Mutations in an antibody Fv designed against an Ogr/Delta-type zinc finger protein

The starting design was an antibody Fv placed against a helical surface of a zinc finger Ogr/Delta-type domain-containing protein. All structures and binding effects were computed rather than measured. Residues were numbered sequentially along each chain.

Target sequence: MTTPICPKCHIESRLTTGKEIYPHRPDLHSKYYYKCDRCGGYVGCHGTTSNPLGTPADAHLRHARHVIHSIIDPLWKNQTPKKKARGKVYGYLSRKMEIPLSETHVGMFDIERCRQAYRLMKSVSFADIQREFSSDNGASQ

Starting design: VH: DVQLKQSGSSLVQPSQSLSVTCTVSGFSLGGDDQHWVRQSPGKGLEWLGVILMFDLPWYNAAFISRLSITKDNSKSQVFFKMNSLQARDTAIYYCARFTDPFEDDYDQAYWGQGTSVTVSS VL: DIQVTQTPSSLSASLGGKVTITCKTSQDTPRKLAWYQHKPGKGPRLLIHYTKGLVPGIPSRFSGSGSGRDYSFSISNLEPEDIATYYCLQFHYEDTFGGGTKLEIK

This is the structural model for those sequences.
């Protein structure tokens, strides 16, 4: 909804299309992107909309965000119900990263938050997450 | 047994590149992180970077413009390359498997034997 | 970039004595700090994990404490095998070693 601010350059990004971002990919030319005109970082949008998936990122940060999703998405996608499981996974991440749940949004992470999330989550199972929240319910302190 | 074996020592001329290969055994490289650290007389230990799962590298900001870390999981090898070496880059370069500080159950860190690099004048 | 200042740069102490090494960081590192021992010809050895967590197999005469920006590491009952260079490592931000402390035993 709000035009995303480039986290590196601190300027508003510009709405554009895949014709500019991926000129050799005709299948992407109708998709929307937000690009930072100073550093060239960009972010895609949900489906065919102009609603951004996060903030503009260079290739390294886009790769880091992808790796974080690759680690955490399997934790909840195979659980039932998925919405509750996803809430536990992101609640666990928020708690361990010591950041507000409202800021626990991988598409908005800078490189340092990606590093922190990676280290915390690369070896975590859904059972570990359940135990963390069960300890809160069953034990004081 | 966990082992990290590095390619041998190098004499490098100024402005040339250093390449070091770290071959690991006793664990799966694909599920692990491989760090690079150097030791120089003037600065002690200096963290240079890491290669993570899904081939994601992270570099020390001071080296990012001239450092490349890659790996081949099927060969259990990590490849370290640093460009534009100068005399100040004379050091012993190590690959390392750190005990992850965020894990609850940690073991000793494992280090390669080191690669002594001298940058000639 | 975070700065990690380790003091002193060298120490001389007697067998059986106690030494303390400090690391100060330029930013808060919520106890995400480790201590390493480094001897010539060997790779660094992790001693203390997460400010005060003693690694299995490390003698209890090694200890760590601190929080925020100020961290300490101590060795009591010094033994000849403790001759080494000691480093702190902060890992909240980009991994950063302190400058090291060379310990000699007189």

In CDR-H2, heavy F54 and L56 lay against target V67, with F54 also reaching S70 and L56 reaching H63 and A64. Heavy W58 covered target H60, I111, C114 and R115. Heavy D33, L52 and M53 gathered around target Y118, and D33 also paired with target K122. In CDR-L3, light D95 formed a salt bridge with target R119.

Step 1. When heavy L56->M was introduced, predicted binding weakened. Methionine kept target H63 and A64 but exchanged V67 for H60. Heavy F54 and M53 lost backbone hydrogen bonds to target H63 and Y118, although new packing appeared elsewhere. The unbranched side chain apparently seated the loop less well.

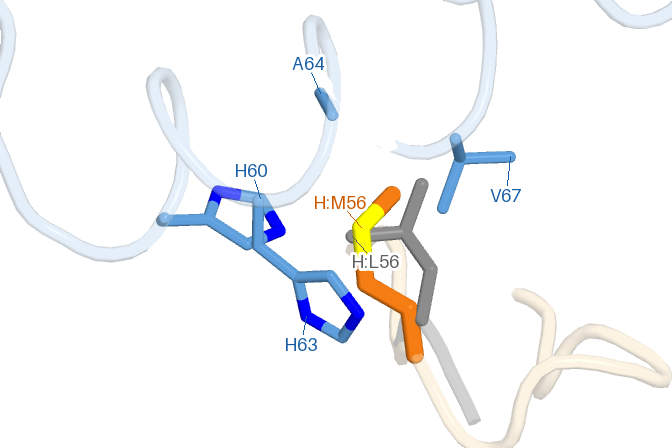
Heavy L56->M beside target H60, H63, A64 and V67, with the old side chain gray, the new one orange and target residues blue. Each close-up shows one of several predicted models, with close polar atoms joined by dashes; the discussion ignores those that don't recur across predictions.

Step 2. Once light D95->R was in the sequence, predicted affinity was much lower. The model could not place the variant reliably. Aspartate had paired with target R119, so arginine presumably turned an attraction into a repulsion.

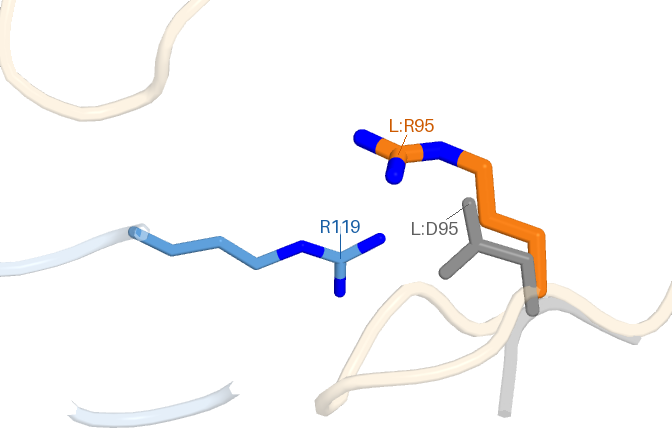
Light D95->R with target R119.

Step 3. In the presence of heavy L56->N and F102->Y, modeled binding appeared greatly diminished. No dependable complex emerged. Polar asparagine was probably a poor substitute against target A64 and V67, whereas F102 had only grazed target R119, but the two effects could not be separated.

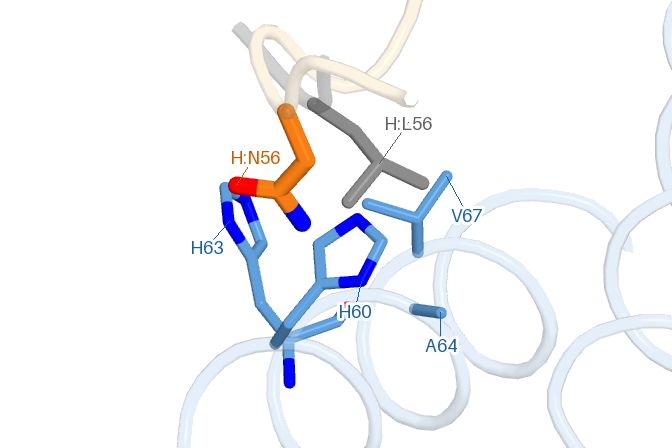
Heavy L56->N with target H60, H63, A64 and V67.

Step 4. Under heavy W58->Q, computed affinity moved sharply downward. The binding position became uncertain. Glutamine probably lacked the broad, flat surface that tryptophan had laid against target H60, I111, C114 and R115.

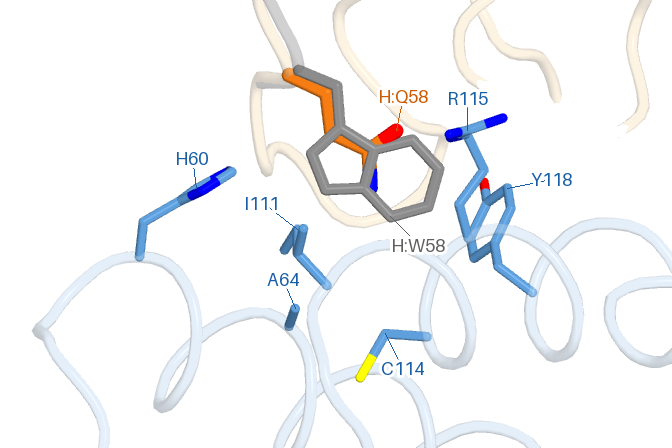
Heavy W58->Q with target H60, I111, C114 and R115.

Step 5. The predicted grip of the light D95->Y variant loosened greatly. It had no trustworthy placement. Neutral tyrosine could not replace the salt bridge to target R119, suggesting that a small acid was needed here, beyond the mere absence of positive charge.

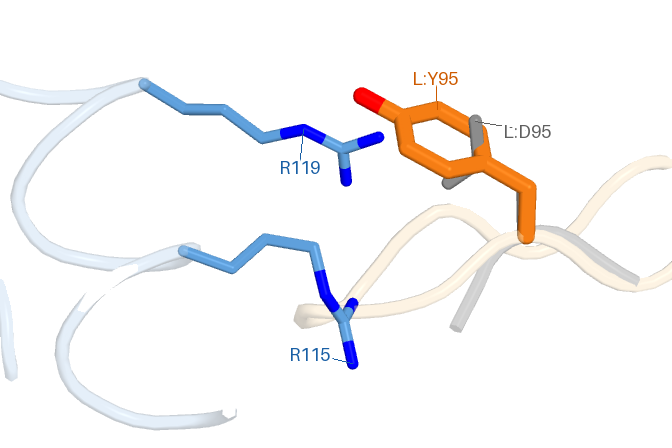
Light D95->Y with target R115 and R119.

Step 6. The model suggested that heavy L56->I loosened binding severely relative to the best design so far. No convincing arrangement was found. Isoleucine matches leucine in size and hydrophobicity but branches nearer the backbone, so the fit against target H63, A64 and V67 seemed to depend on shape.

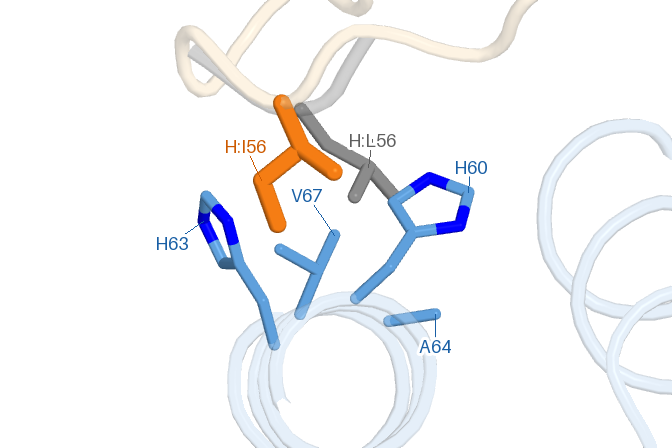
Heavy L56->I with target H63, A64 and V67.

Step 7. When heavy W58->N and F102->E were introduced, predicted binding was greatly weakened. The complex was poorly defined. Glutamate might have suited nearby target R119, but its effect was not isolated. Losing the ring against target I111 and R115, as in step 4, could have been enough.

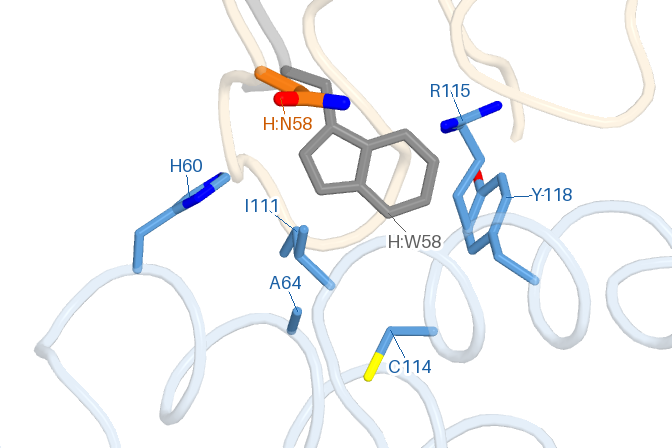
Heavy W58->N with target H60, I111, C114 and R115.

Step 8. Once light E94->R was in place, expected affinity was far lower. The variant found no settled position. Glutamate had only brushed target R115, so lost contact explained little. More plausibly, a positive charge was unwelcome near target R115 and R119.

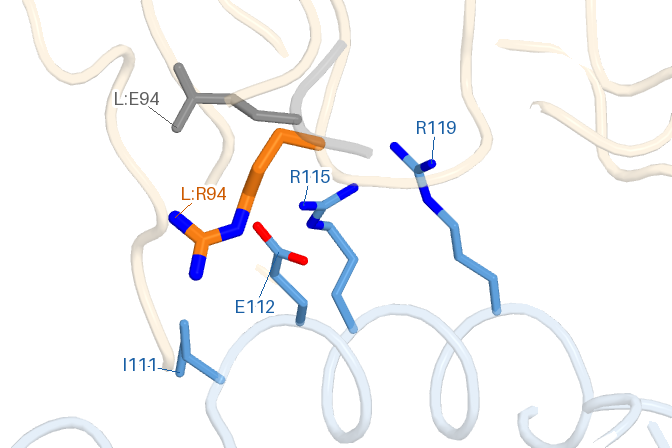
Light E94->R with target E112, R115 and R119.

Step 9. In the presence of heavy W58->F, modeled binding appeared enhanced. Phenylalanine kept target I111 and R115 but gave up H60 and C114, and light Y93 lost its backbone hydrogen bond to target R115. These losses did not explain the gain, though the smaller ring may have fitted more easily. The mutation was carried forward.

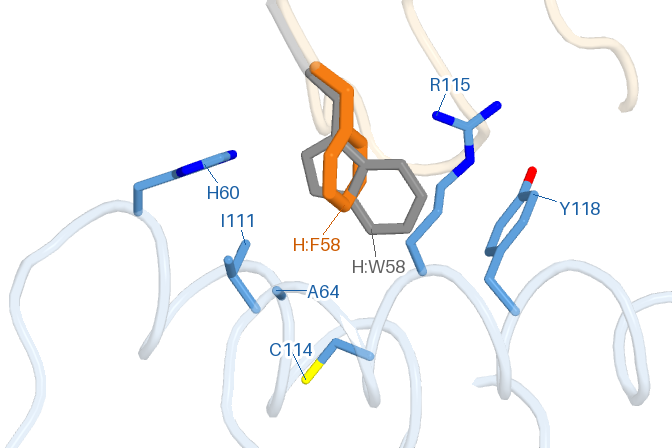
Heavy W58->F with target H60, I111, C114 and R115.

Step 10. Under heavy L56->K, predicted affinity moved steeply downward. No credible complex was obtained. Lysine would have brought a charge to the largely nonpolar patch that leucine had covered around target A64 and V67.

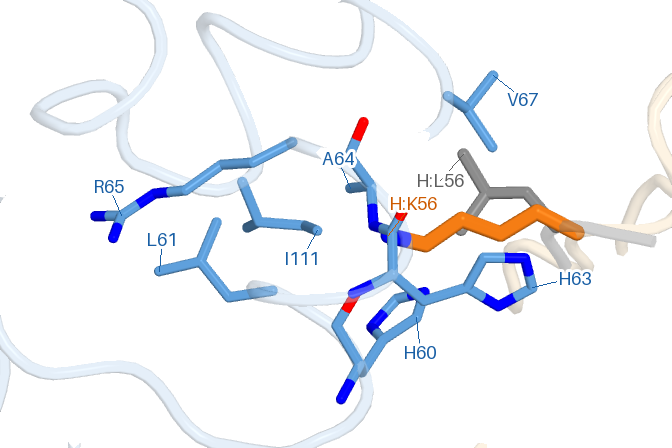
Heavy L56->K with target H63, A64, R65 and V67.

Step 11. The computed grip of the heavy L52->S variant loosened drastically. Its orientation on the target was unresolved. Leucine had rested against target Y118, and serine was probably too short and polar to support that ring.

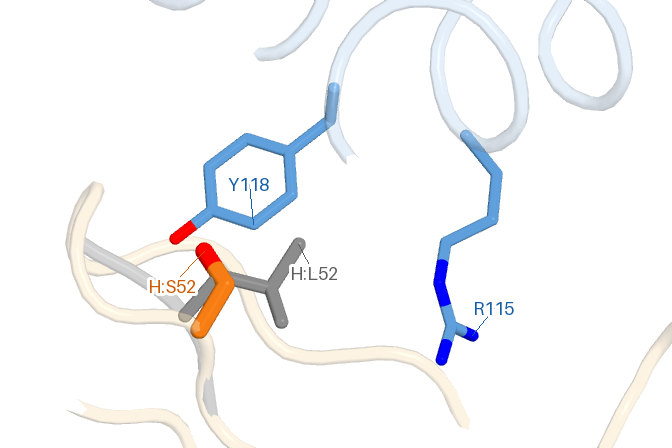
Heavy L52->S with target R115 and Y118.

Step 12. The model suggested that heavy D33->Y with L52->I loosened binding greatly. It gave no reliable structure for the complex. Aspartate had hydrogen-bonded to target Y118 and paired with K122, while leucine had also contacted Y118. Either the lost charge or the altered packing could have been responsible.

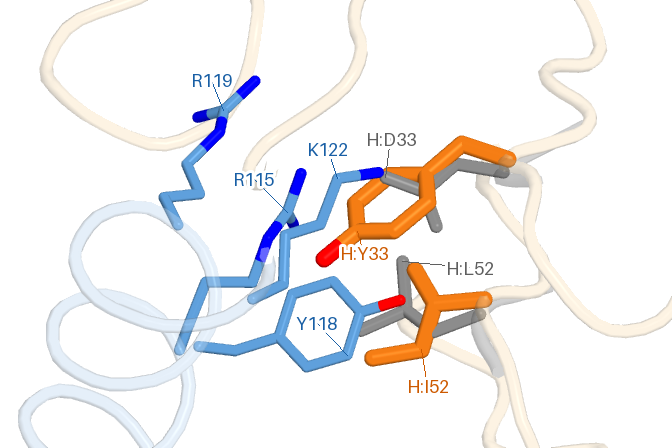
Heavy D33->Y and L52->I with target Y118 and K122.

Step 13. When heavy Y106->Q and light Y93->I were introduced, predicted binding improved. Heavy position 106 made no lasting target contact before or after. Light Y93 had by then only skimmed target R119, whereas isoleucine packed against target E112, and heavy M53 newly reached target I71. This packing may have helped, but neither mutation could be credited alone. Both were retained.

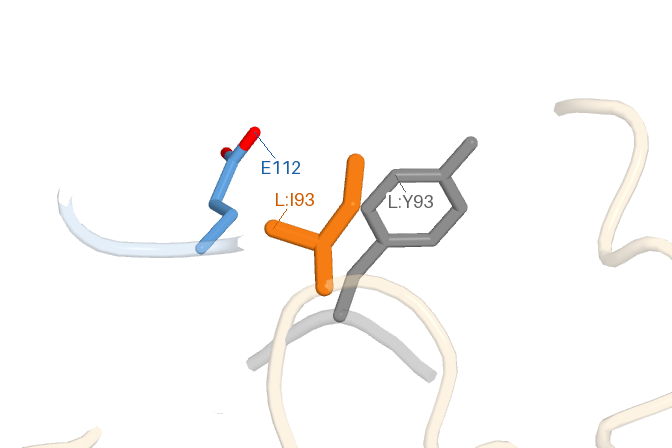
Light Y93->I with target E112.

Step 14. Once heavy L56->F was in the sequence, predicted affinity was much lower. Like methionine, phenylalanine touched target H60, H63 and A64 but missed V67. Target H60 lost both its hydrogen bond with the heavy P57 backbone and the contact that heavy F58 had by then established. The bulkier ring probably displaced its neighbors.

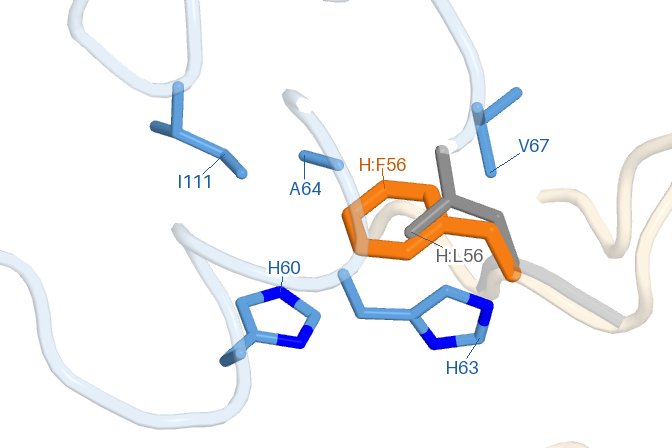
Heavy L56->F with target H60, H63, A64 and V67.

Step 15. In the presence of heavy F58->N and light D95->P, modeled binding appeared severely diminished. The variant could not be positioned with confidence. It lacked both the ring against target H60, I111 and R115 and the acid that had come to bridge target R115 and R119. Earlier steps suggested that either loss might suffice.

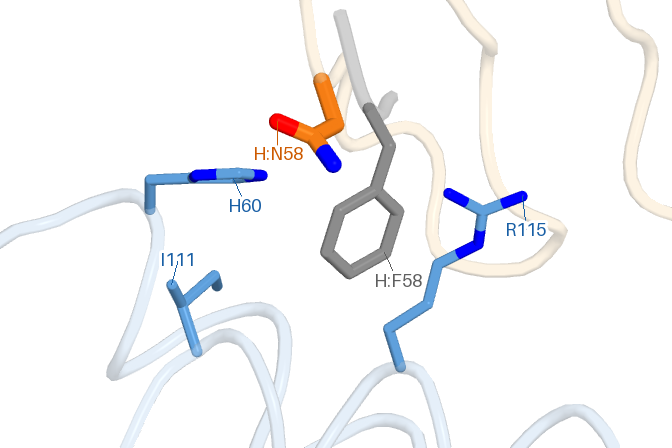
Heavy F58->N with target H60, I111 and R115.

Step 16. Under heavy F98->N, computed affinity moved upward. Phenylalanine had made no consistent target contact, and asparagine only grazed target K122, so the benefit was probably indirect, perhaps through reshaping CDR-H3. Heavy D100 gained a salt bridge to target R115, and the light F91 and H92 backbones gained hydrogen bonds to target R119. Salt bridges were lost from heavy E103 to target K122, light R31 to target E98, and light D95 to target R115. The mutation was kept.

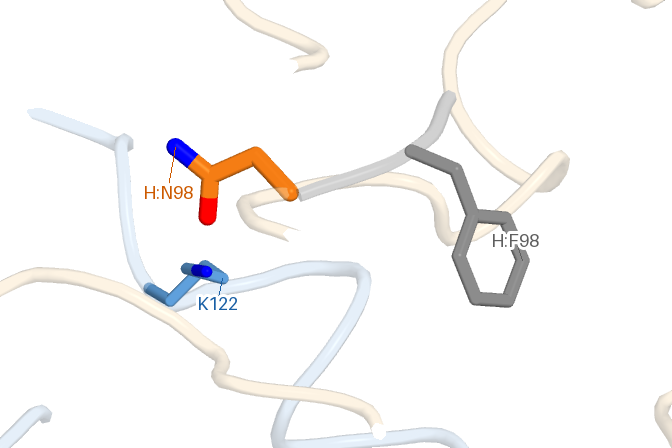
Heavy F98->N with target K122.

Step 17. The predicted grip of the heavy F54->R variant loosened. Arginine kept the backbone bond to target H63 and the contact with V67, and hydrogen-bonded to S70 instead of packing against it. However, the antibody shifted, separating heavy M53's backbone from target Y118, heavy F58 from H60 and heavy D100 from R115. Restored salt bridges from heavy E103 and light D95 apparently did not compensate.

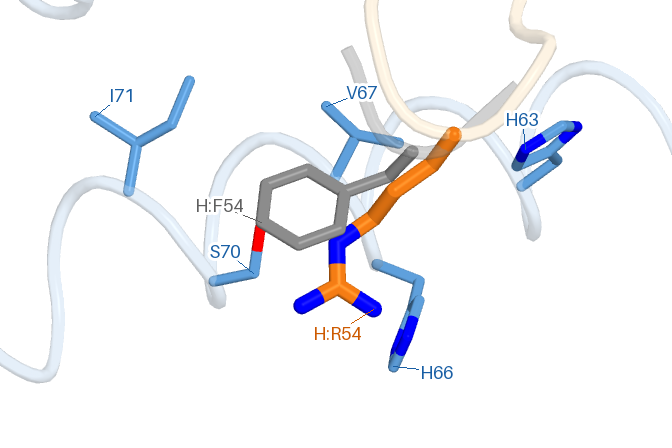
Heavy F54->R with target H63, V67, S70 and I71.

The best design overall came from step 16 and carried heavy W58->F, F98->N and Y106->Q with light Y93->I. Its interface was modeled confidently, and it was predicted to bind far better than the starting design.

Final design: VH: DVQLKQSGSSLVQPSQSLSVTCTVSGFSLGGDDQHWVRQSPGKGLEWLGVILMFDLPFYNAAFISRLSITKDNSKSQVFFKMNSLQARDTAIYYCARNTDPFEDDQDQAYWGQGTSVTVSS VL: DIQVTQTPSSLSASLGGKVTITCKTSQDTPRKLAWYQHKPGKGPRLLIHYTKGLVPGIPSRFSGSGSGRDYSFSISNLEPEDIATYYCLQFHIEDTFGGGTKLEIK

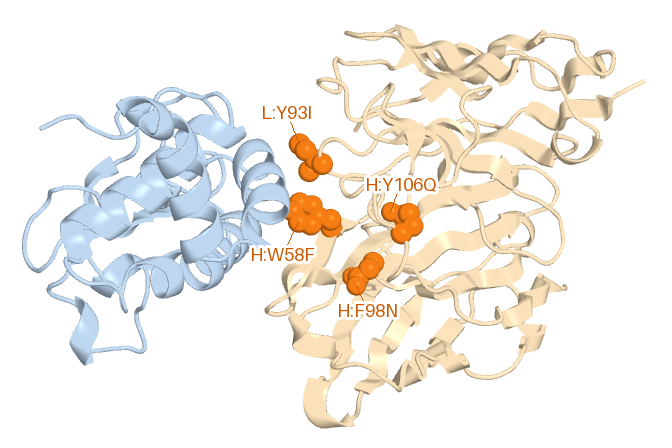
The whole final complex, with the target pale blue, the binder pale orange and side chains differing from the start as orange spheres.

The predictions favored closely fitted nonpolar side chains in CDR-H2. Leucine at heavy 56, against target H63, A64 and V67, outperformed every replacement tried. Heavy 58 favored an aromatic ring against target I111 and R115, preferably phenylalanine. Heavy F54 suited target V67 and S70, while heavy L52 and M53 supported target Y118.

Around this core, the predictions favored acids facing the target's basic residues: heavy D33 at K122, heavy D100 at R115 and R119, and light D95, whose replacement always fared badly although it was not among the final design's main contacts. Asparagine was preferred to phenylalanine at heavy 98, and CDR-L3 supplied backbone hydrogen bonds and packing against target E112. The changes to avoid were positive charge at light 94 or 95, polar substitutions at heavy 52, 54, 56 or 58, and even conservative changes of shape at heavy 56.